# Mutating a minibinder against a Fibrobacter XRE-family domain

The target was the XRE-family helix-turn-helix domain of a DNA-binding transcriptional regulator from an unclassified Fibrobacter.

Target sequence: MVYKEHVLKKVMRHIFLSRRQDKGLTQNGLSEISNITRQFISQVESGKRQPSVQTLCNLATAYGLSISELFLEIDTLYSQFDEGPGPENHP

Starting binder: SLEEARERLLRAIEGFPESQREAFRSVVEEPGLTKEEKRRGLRLAKALVELARKAGEEDARPRDEAAAREFDEAYEEFLRALQ

Folding the sequences together gives this model.
């Protein structure tokens, strides 16, 4: 499988934003527990920046996820986002 | 064999910065993952490293071109062994 960068950025944006909001954290709050700068979090959540492997490891640690759990979640979402809109989209 | 391919990949990742090594090692070694789950996790990890290298990120660089080539070969061998 070859990952399209623009789709992967959308997936990363979604994961960063949804998990942070589910925990009730501000960007600064996530920054405090993850060793990711608030500025970098903002860039990922706006779709401007692709997180590195190190950034994703830090995110997994902050949320108590194994690296594999996070990567598999990203891959599953990528498949959903990459399929694009059909006659009907499921939210 | 799968075990030989696994060990080759674990040796090959030593040519990369620690953060990249830990991600690959974690997917390779995590108990309970199916072969398909390992393939999915490794493909994503490799794609992220490649994107970071294309963006010029220094902490995504392998030690040298020989380390990069060895990793690519070990990676492909392990993925084939996981089928």

Every structure here, and every gain, loss or tie in binding, was computed rather than measured.

## A23N and E37D

Together, A23N and E37D were a large predicted loss against the starting binder, the first template. In helix 2, A23 had rested against target F71, whereas asparagine hydrogen-bonded to the backbone of target V53. In helix 3, the shorter aspartate traded target L72 for a hydrogen bond to S68. The binder shifted, and the new bonds apparently did not replace the hydrophobic contacts.

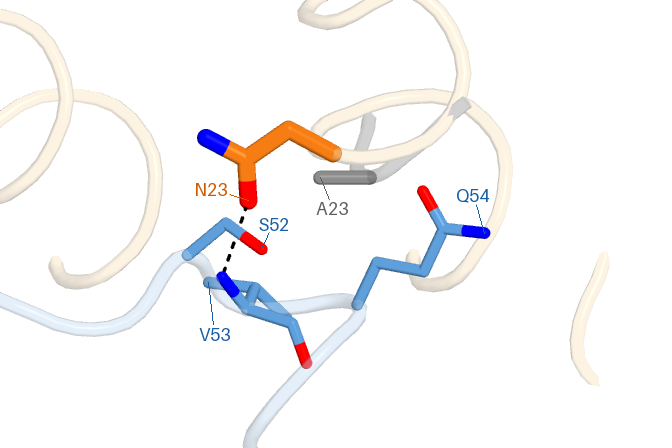
A23N near target S52, V53 and Q54, with the old binder overlaid on the new pose, the old side chain gray, the new one orange and target residues blue. In every panel, a dashed line is a polar contact in that particular model; some don't hold up in repeat predictions, and the text doesn't count them.

## S26N

By prediction, S26N left the binder holding the target far less tightly. Asparagine kept this helix 2 position against target I67 and added a backbone hydrogen bond to S68. However, E30 in the following binder loop lost its hydrogen bonds to target S66 and S68, perhaps displaced by the larger residue.

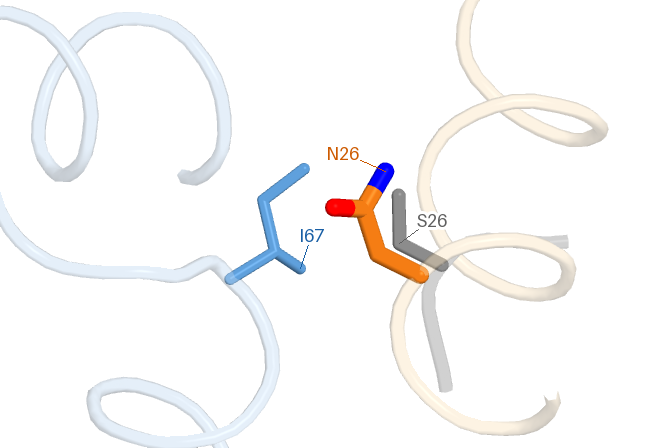
S26N beside target I67.

## L33E and A47L

With L33E and A47L, the binder was expected to bind much worse. Loop residue L33 had touched target S68, and A47 in helix 3 had touched Y3. This candidate could not be placed reliably on the target, so neither the new charge nor the added bulk could be singled out.

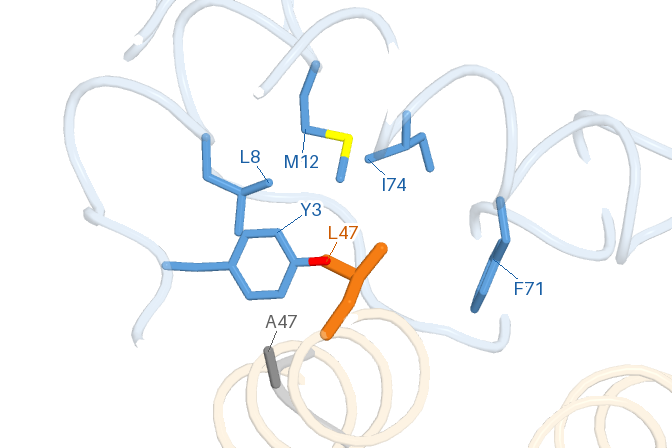
A47L with target Y3, L8, M12, F71 and I74.

## S26L

S26L was a heavy loss for modelled binding. Leucine met target Q54 instead of I67, binder A23 left target F71, and E30 again lost its hydrogen bonds. Since both a polar and a hydrophobic replacement had fared badly, size seemed the likelier problem.

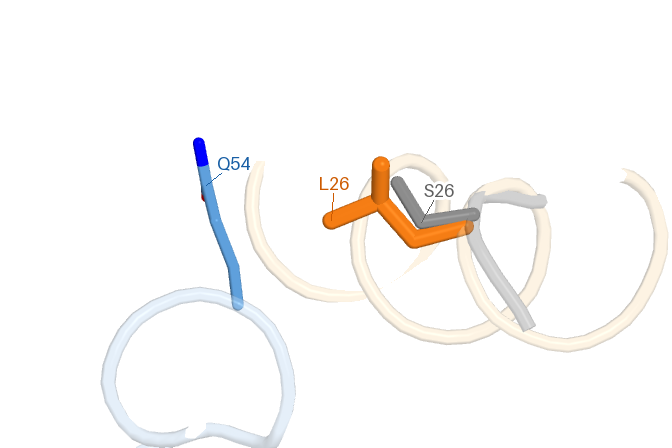
S26L near target Q54, with the old binder overlaid on the new pose.

## S26V and V49W

S26V with V49W left predicted binding much weaker. Valine stayed on target I67, but the same A23 and E30 contacts disappeared. V49 in helix 3 had only grazed target V53, and tryptophan found no stable partner. The pattern suggested crowding at position 26 again, although V49W may have contributed.

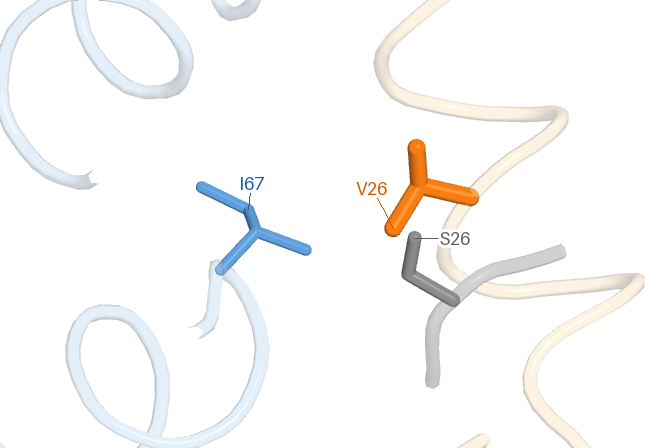
S26V beside target I67.

## R40W and L48W

Given R40W and L48W, both in helix 3, the binder was predicted to bind far worse. R40 had formed a salt bridge with target D75 and hydrogen bonds to T76 and the L72 backbone, while L48 lay against target V53 and F71. No dependable pose emerged. Tryptophan cannot make that salt bridge and may have overfilled the leucine's site.

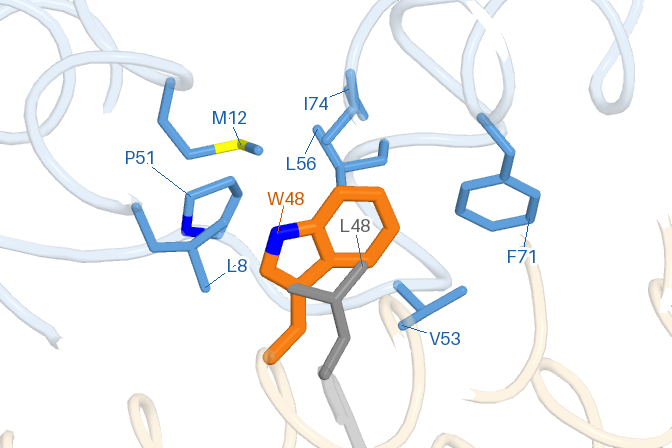
L48W among target L8, M12, P51, V53, L56, F71 and I74.

## E22P and A47F

The pair E22P and A47F was binding-neutral in the prediction. Glutamate in helix 2 had brushed target I67, and proline made similarly faint contact with I67 and C57. Phenylalanine kept target Y3 and reached L8. Position 47 could evidently hold a ring, but the template stayed unchanged.

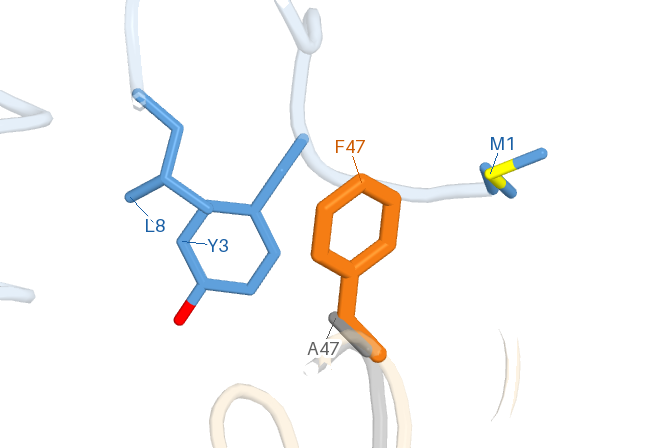
A47F with target M1, Y3 and L8.

## E30F

E30F left the modelled complex much less tightly bound. The ring settled against target I67 but could not reproduce glutamate's hydrogen bonds to S66 and S68. The binder shifted, and its helix 2 residues S19, A23 and S26 lost their contacts with target Q54, F71 and I67, respectively. A bulky hydrophobe seemed ill suited to this polar spot.

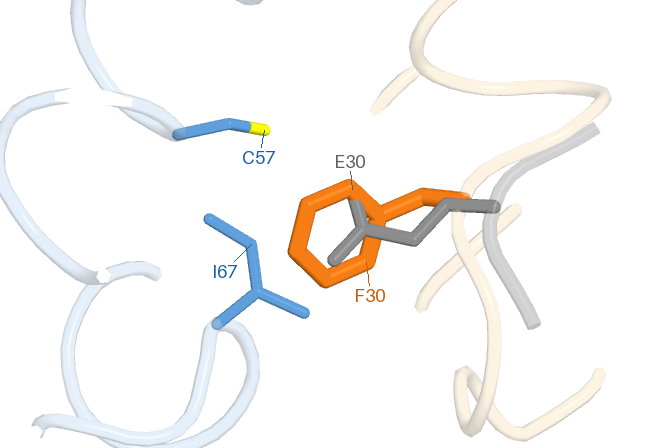
E30F near target C57 and I67, with the old binder overlaid on the new pose.

## L51D

With L51D, the binder was expected to bind about equally well, and the template was retained. Leucine in helix 3 had leaned on target E5, whereas aspartate hydrogen-bonded to Q50, suggesting that this position accepted either chemistry. Binder E30 lost its bond to target S66, so that bond alone appeared dispensable.

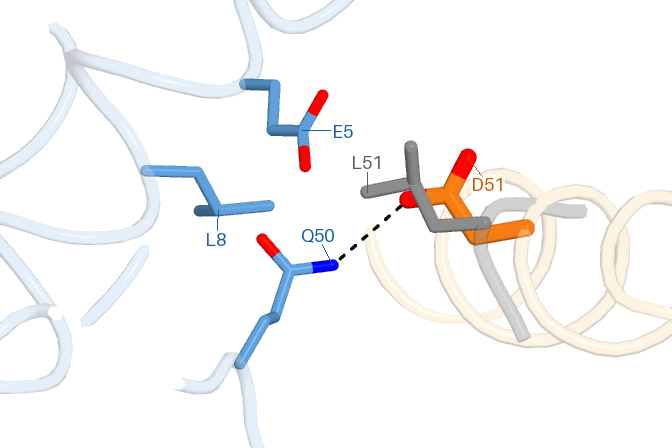
L51D with target E5, L8 and Q50.

## A47G

A47G was neutral for predicted binding and was not kept. Removing the methyl group left only a glancing contact with target Y3, so alanine probably contributed little there.

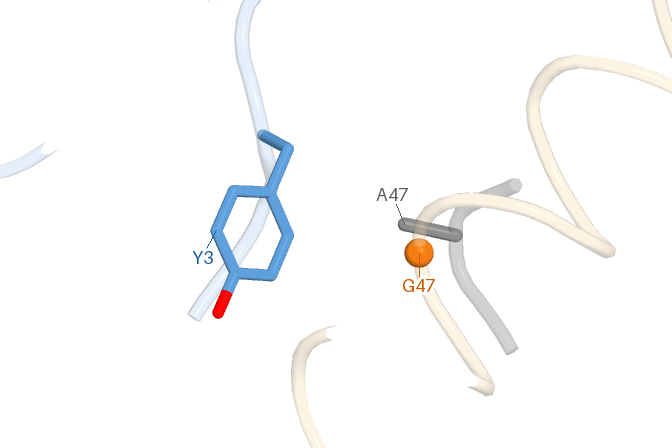
A47G beside target Y3.

## G41A

In the model, G41A left the binder gripping the target more tightly, and it became the new template. Glycine in helix 3 had scarcely reached target F71 and L72, while alanine's methyl sat against both. Binder V27 also gained F71, although A23 and S26 lost their contacts. Filling a small hydrophobic gap may have helped, as may alanine's stronger preference for a helix.

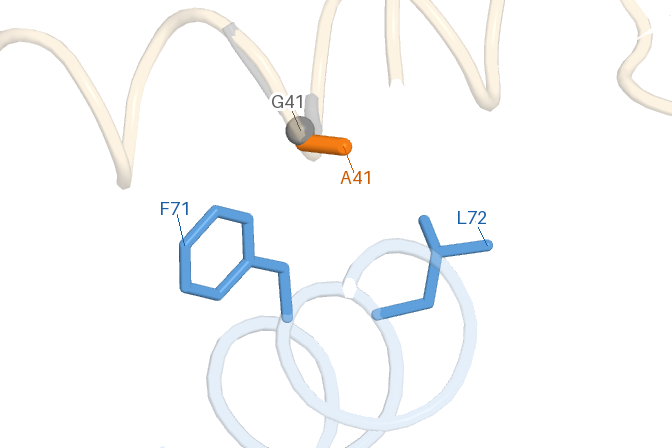
G41A beside target F71 and L72.

## E22R

With E22R added, the binder was predicted to bind about as well as the G41A template, which stood. Glutamate had no lasting target contact, and arginine only skimmed target C57, N58 and I67. The position was probably too peripheral for charge reversal to matter.

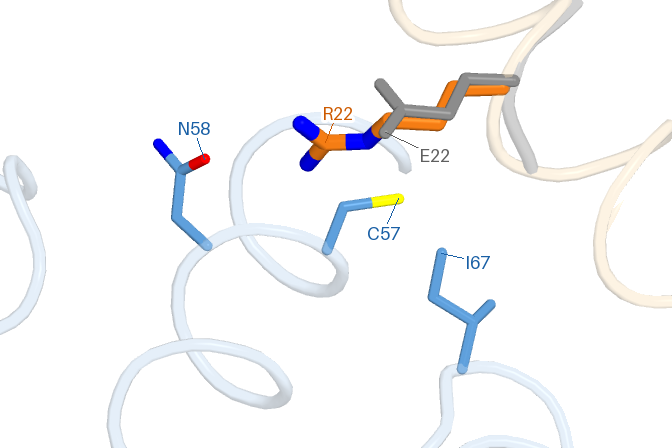
E22R near target C57, N58 and I67.

## V49L and D64S

V49L with D64S was a gain for computed binding, and both mutations joined G41A in the template. Leucine lost valine's faint contact with target V53, and loop position 64 had no stable target partner before or after. Target F71 regained binder A23 and lost A41. These contacts did not explain the gain, and neither mutation was tested alone.

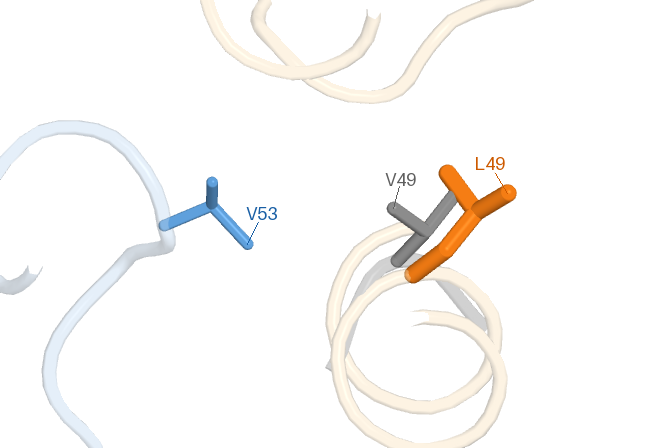
V49L near target V53.

## V27Y

V27Y left the binder with a far weaker predicted hold on the target. Valine in helix 2 had fitted against target S68 and F71; tyrosine kept F71 but exchanged S68 for I67. Binder A23, E30 and E37 came away from target F71, S68 and L72, respectively. The ring was probably too large to preserve the surrounding fit.

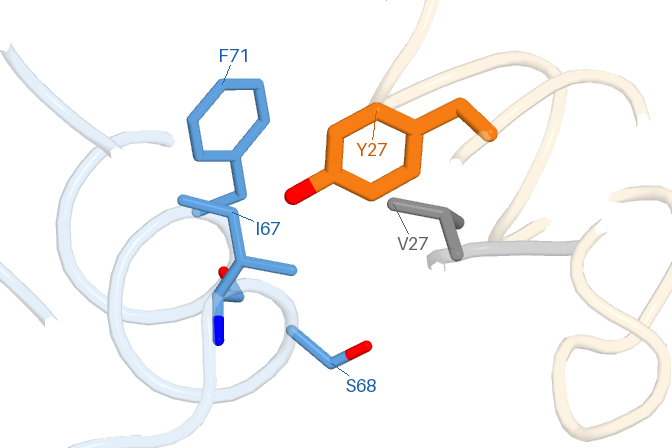
V27Y with target I67, S68 and F71.

## A41G

With the reversion A41G, the binder was expected to bind about equally well. Alanine's contact with target L72 faded to a light touch on F71 and L72, while binder E22 and S26 gained target I67. The template kept alanine, but its earlier advantage was not evident alongside V49L and D64S.

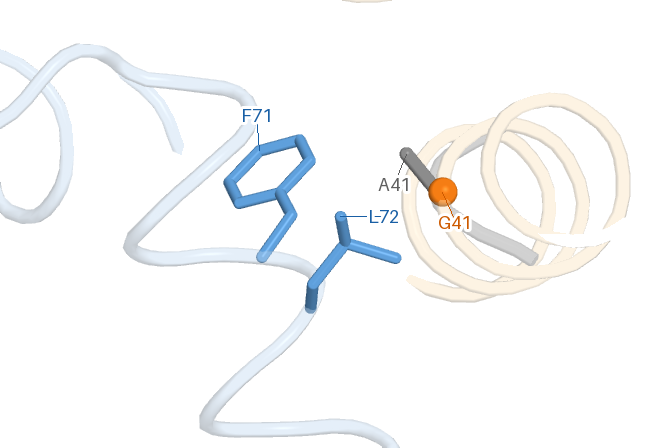
A41G beside target F71 and L72.

## A23L and L44F

A23L with L44F was a loss for predicted binding. Leucine kept target F71 and added V53 and I67. In helix 3, phenylalanine retained L44's target partners Y3, F71 and I74 and added L8 and M12. Yet binder S19 lost target Q54, and V27 lost S68. One or both larger side chains may have strained an already close fit.

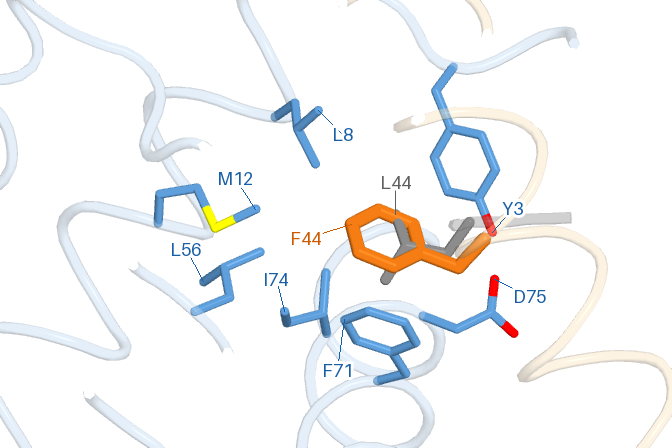
L44F among target Y3, L8, M12, L56, F71, I74 and D75.

## S19L and R40N

S19L and R40N together left modelled binding much weaker. Position 19 in helix 2 moved from target Q54 to S52. Asparagine, short and uncharged, kept none of arginine's interactions with target L72, D75 and T76, and the binder shifted. Losing that anchor was a plausible cause, although S19L was not separated from it.

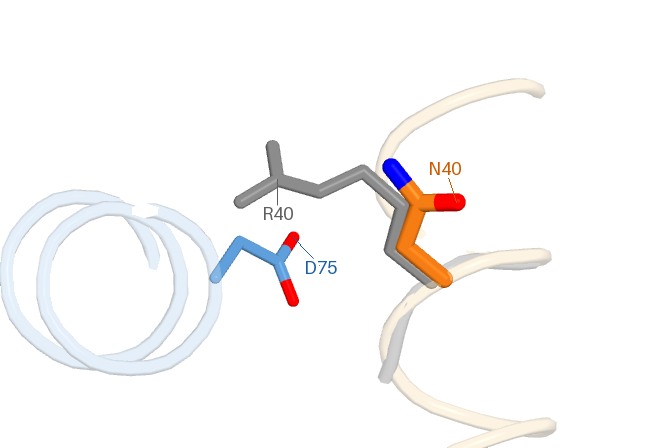
R40N near target D75, with the old binder overlaid on the new pose.

## The final design and what the target favors

The best design carried G41A, V49L and D64S and was predicted to bind better than the start, with a confidently modelled interface.

Final binder: SLEEARERLLRAIEGFPESQREAFRSVVEEPGLTKEEKRRALRLAKALLELARKAGEEDARPRSEAAAREFDEAYEEFLRALQ

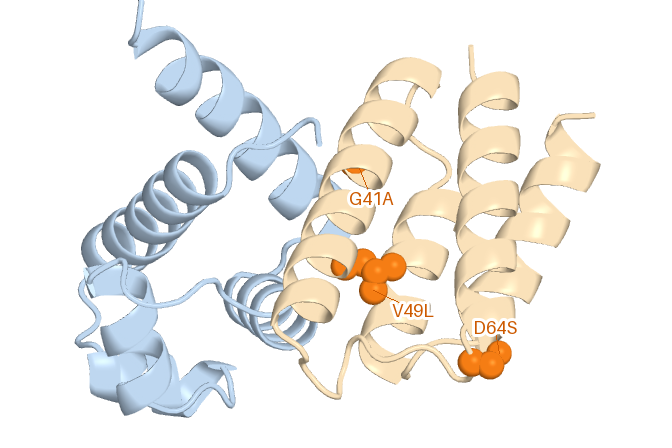
The final complex, with the target pale blue, the binder pale orange and the side chains that differ from the start as orange spheres.

The predictions favored a close hydrophobic fit around target F71, supplied by binder A23, V27, L44, A45 and L48, with L44 also covering target Y3 and I74, and L48 covering V53. Beside it, binder E37 and A41 lay against target L72, with alanine at 41 matching or beating glycine. They also favored arginine at binder position 40, paired with target D75 and hydrogen-bonded to T76 and the L72 backbone, although it was only ever replaced alongside another mutation.

Near target I67 and S68, the predictions favored a small serine at binder position 26, valine at 27 and glutamate at 30. Binder positions 22, 47 and 51 tolerated very different side chains, and L49 with S64 helped as a pair for no visible reason. The main things to avoid were extra bulk at 26, aromatic rings at 27 and 30 and, less certainly, enlarging 23, 44 or 48, even where that added contacts.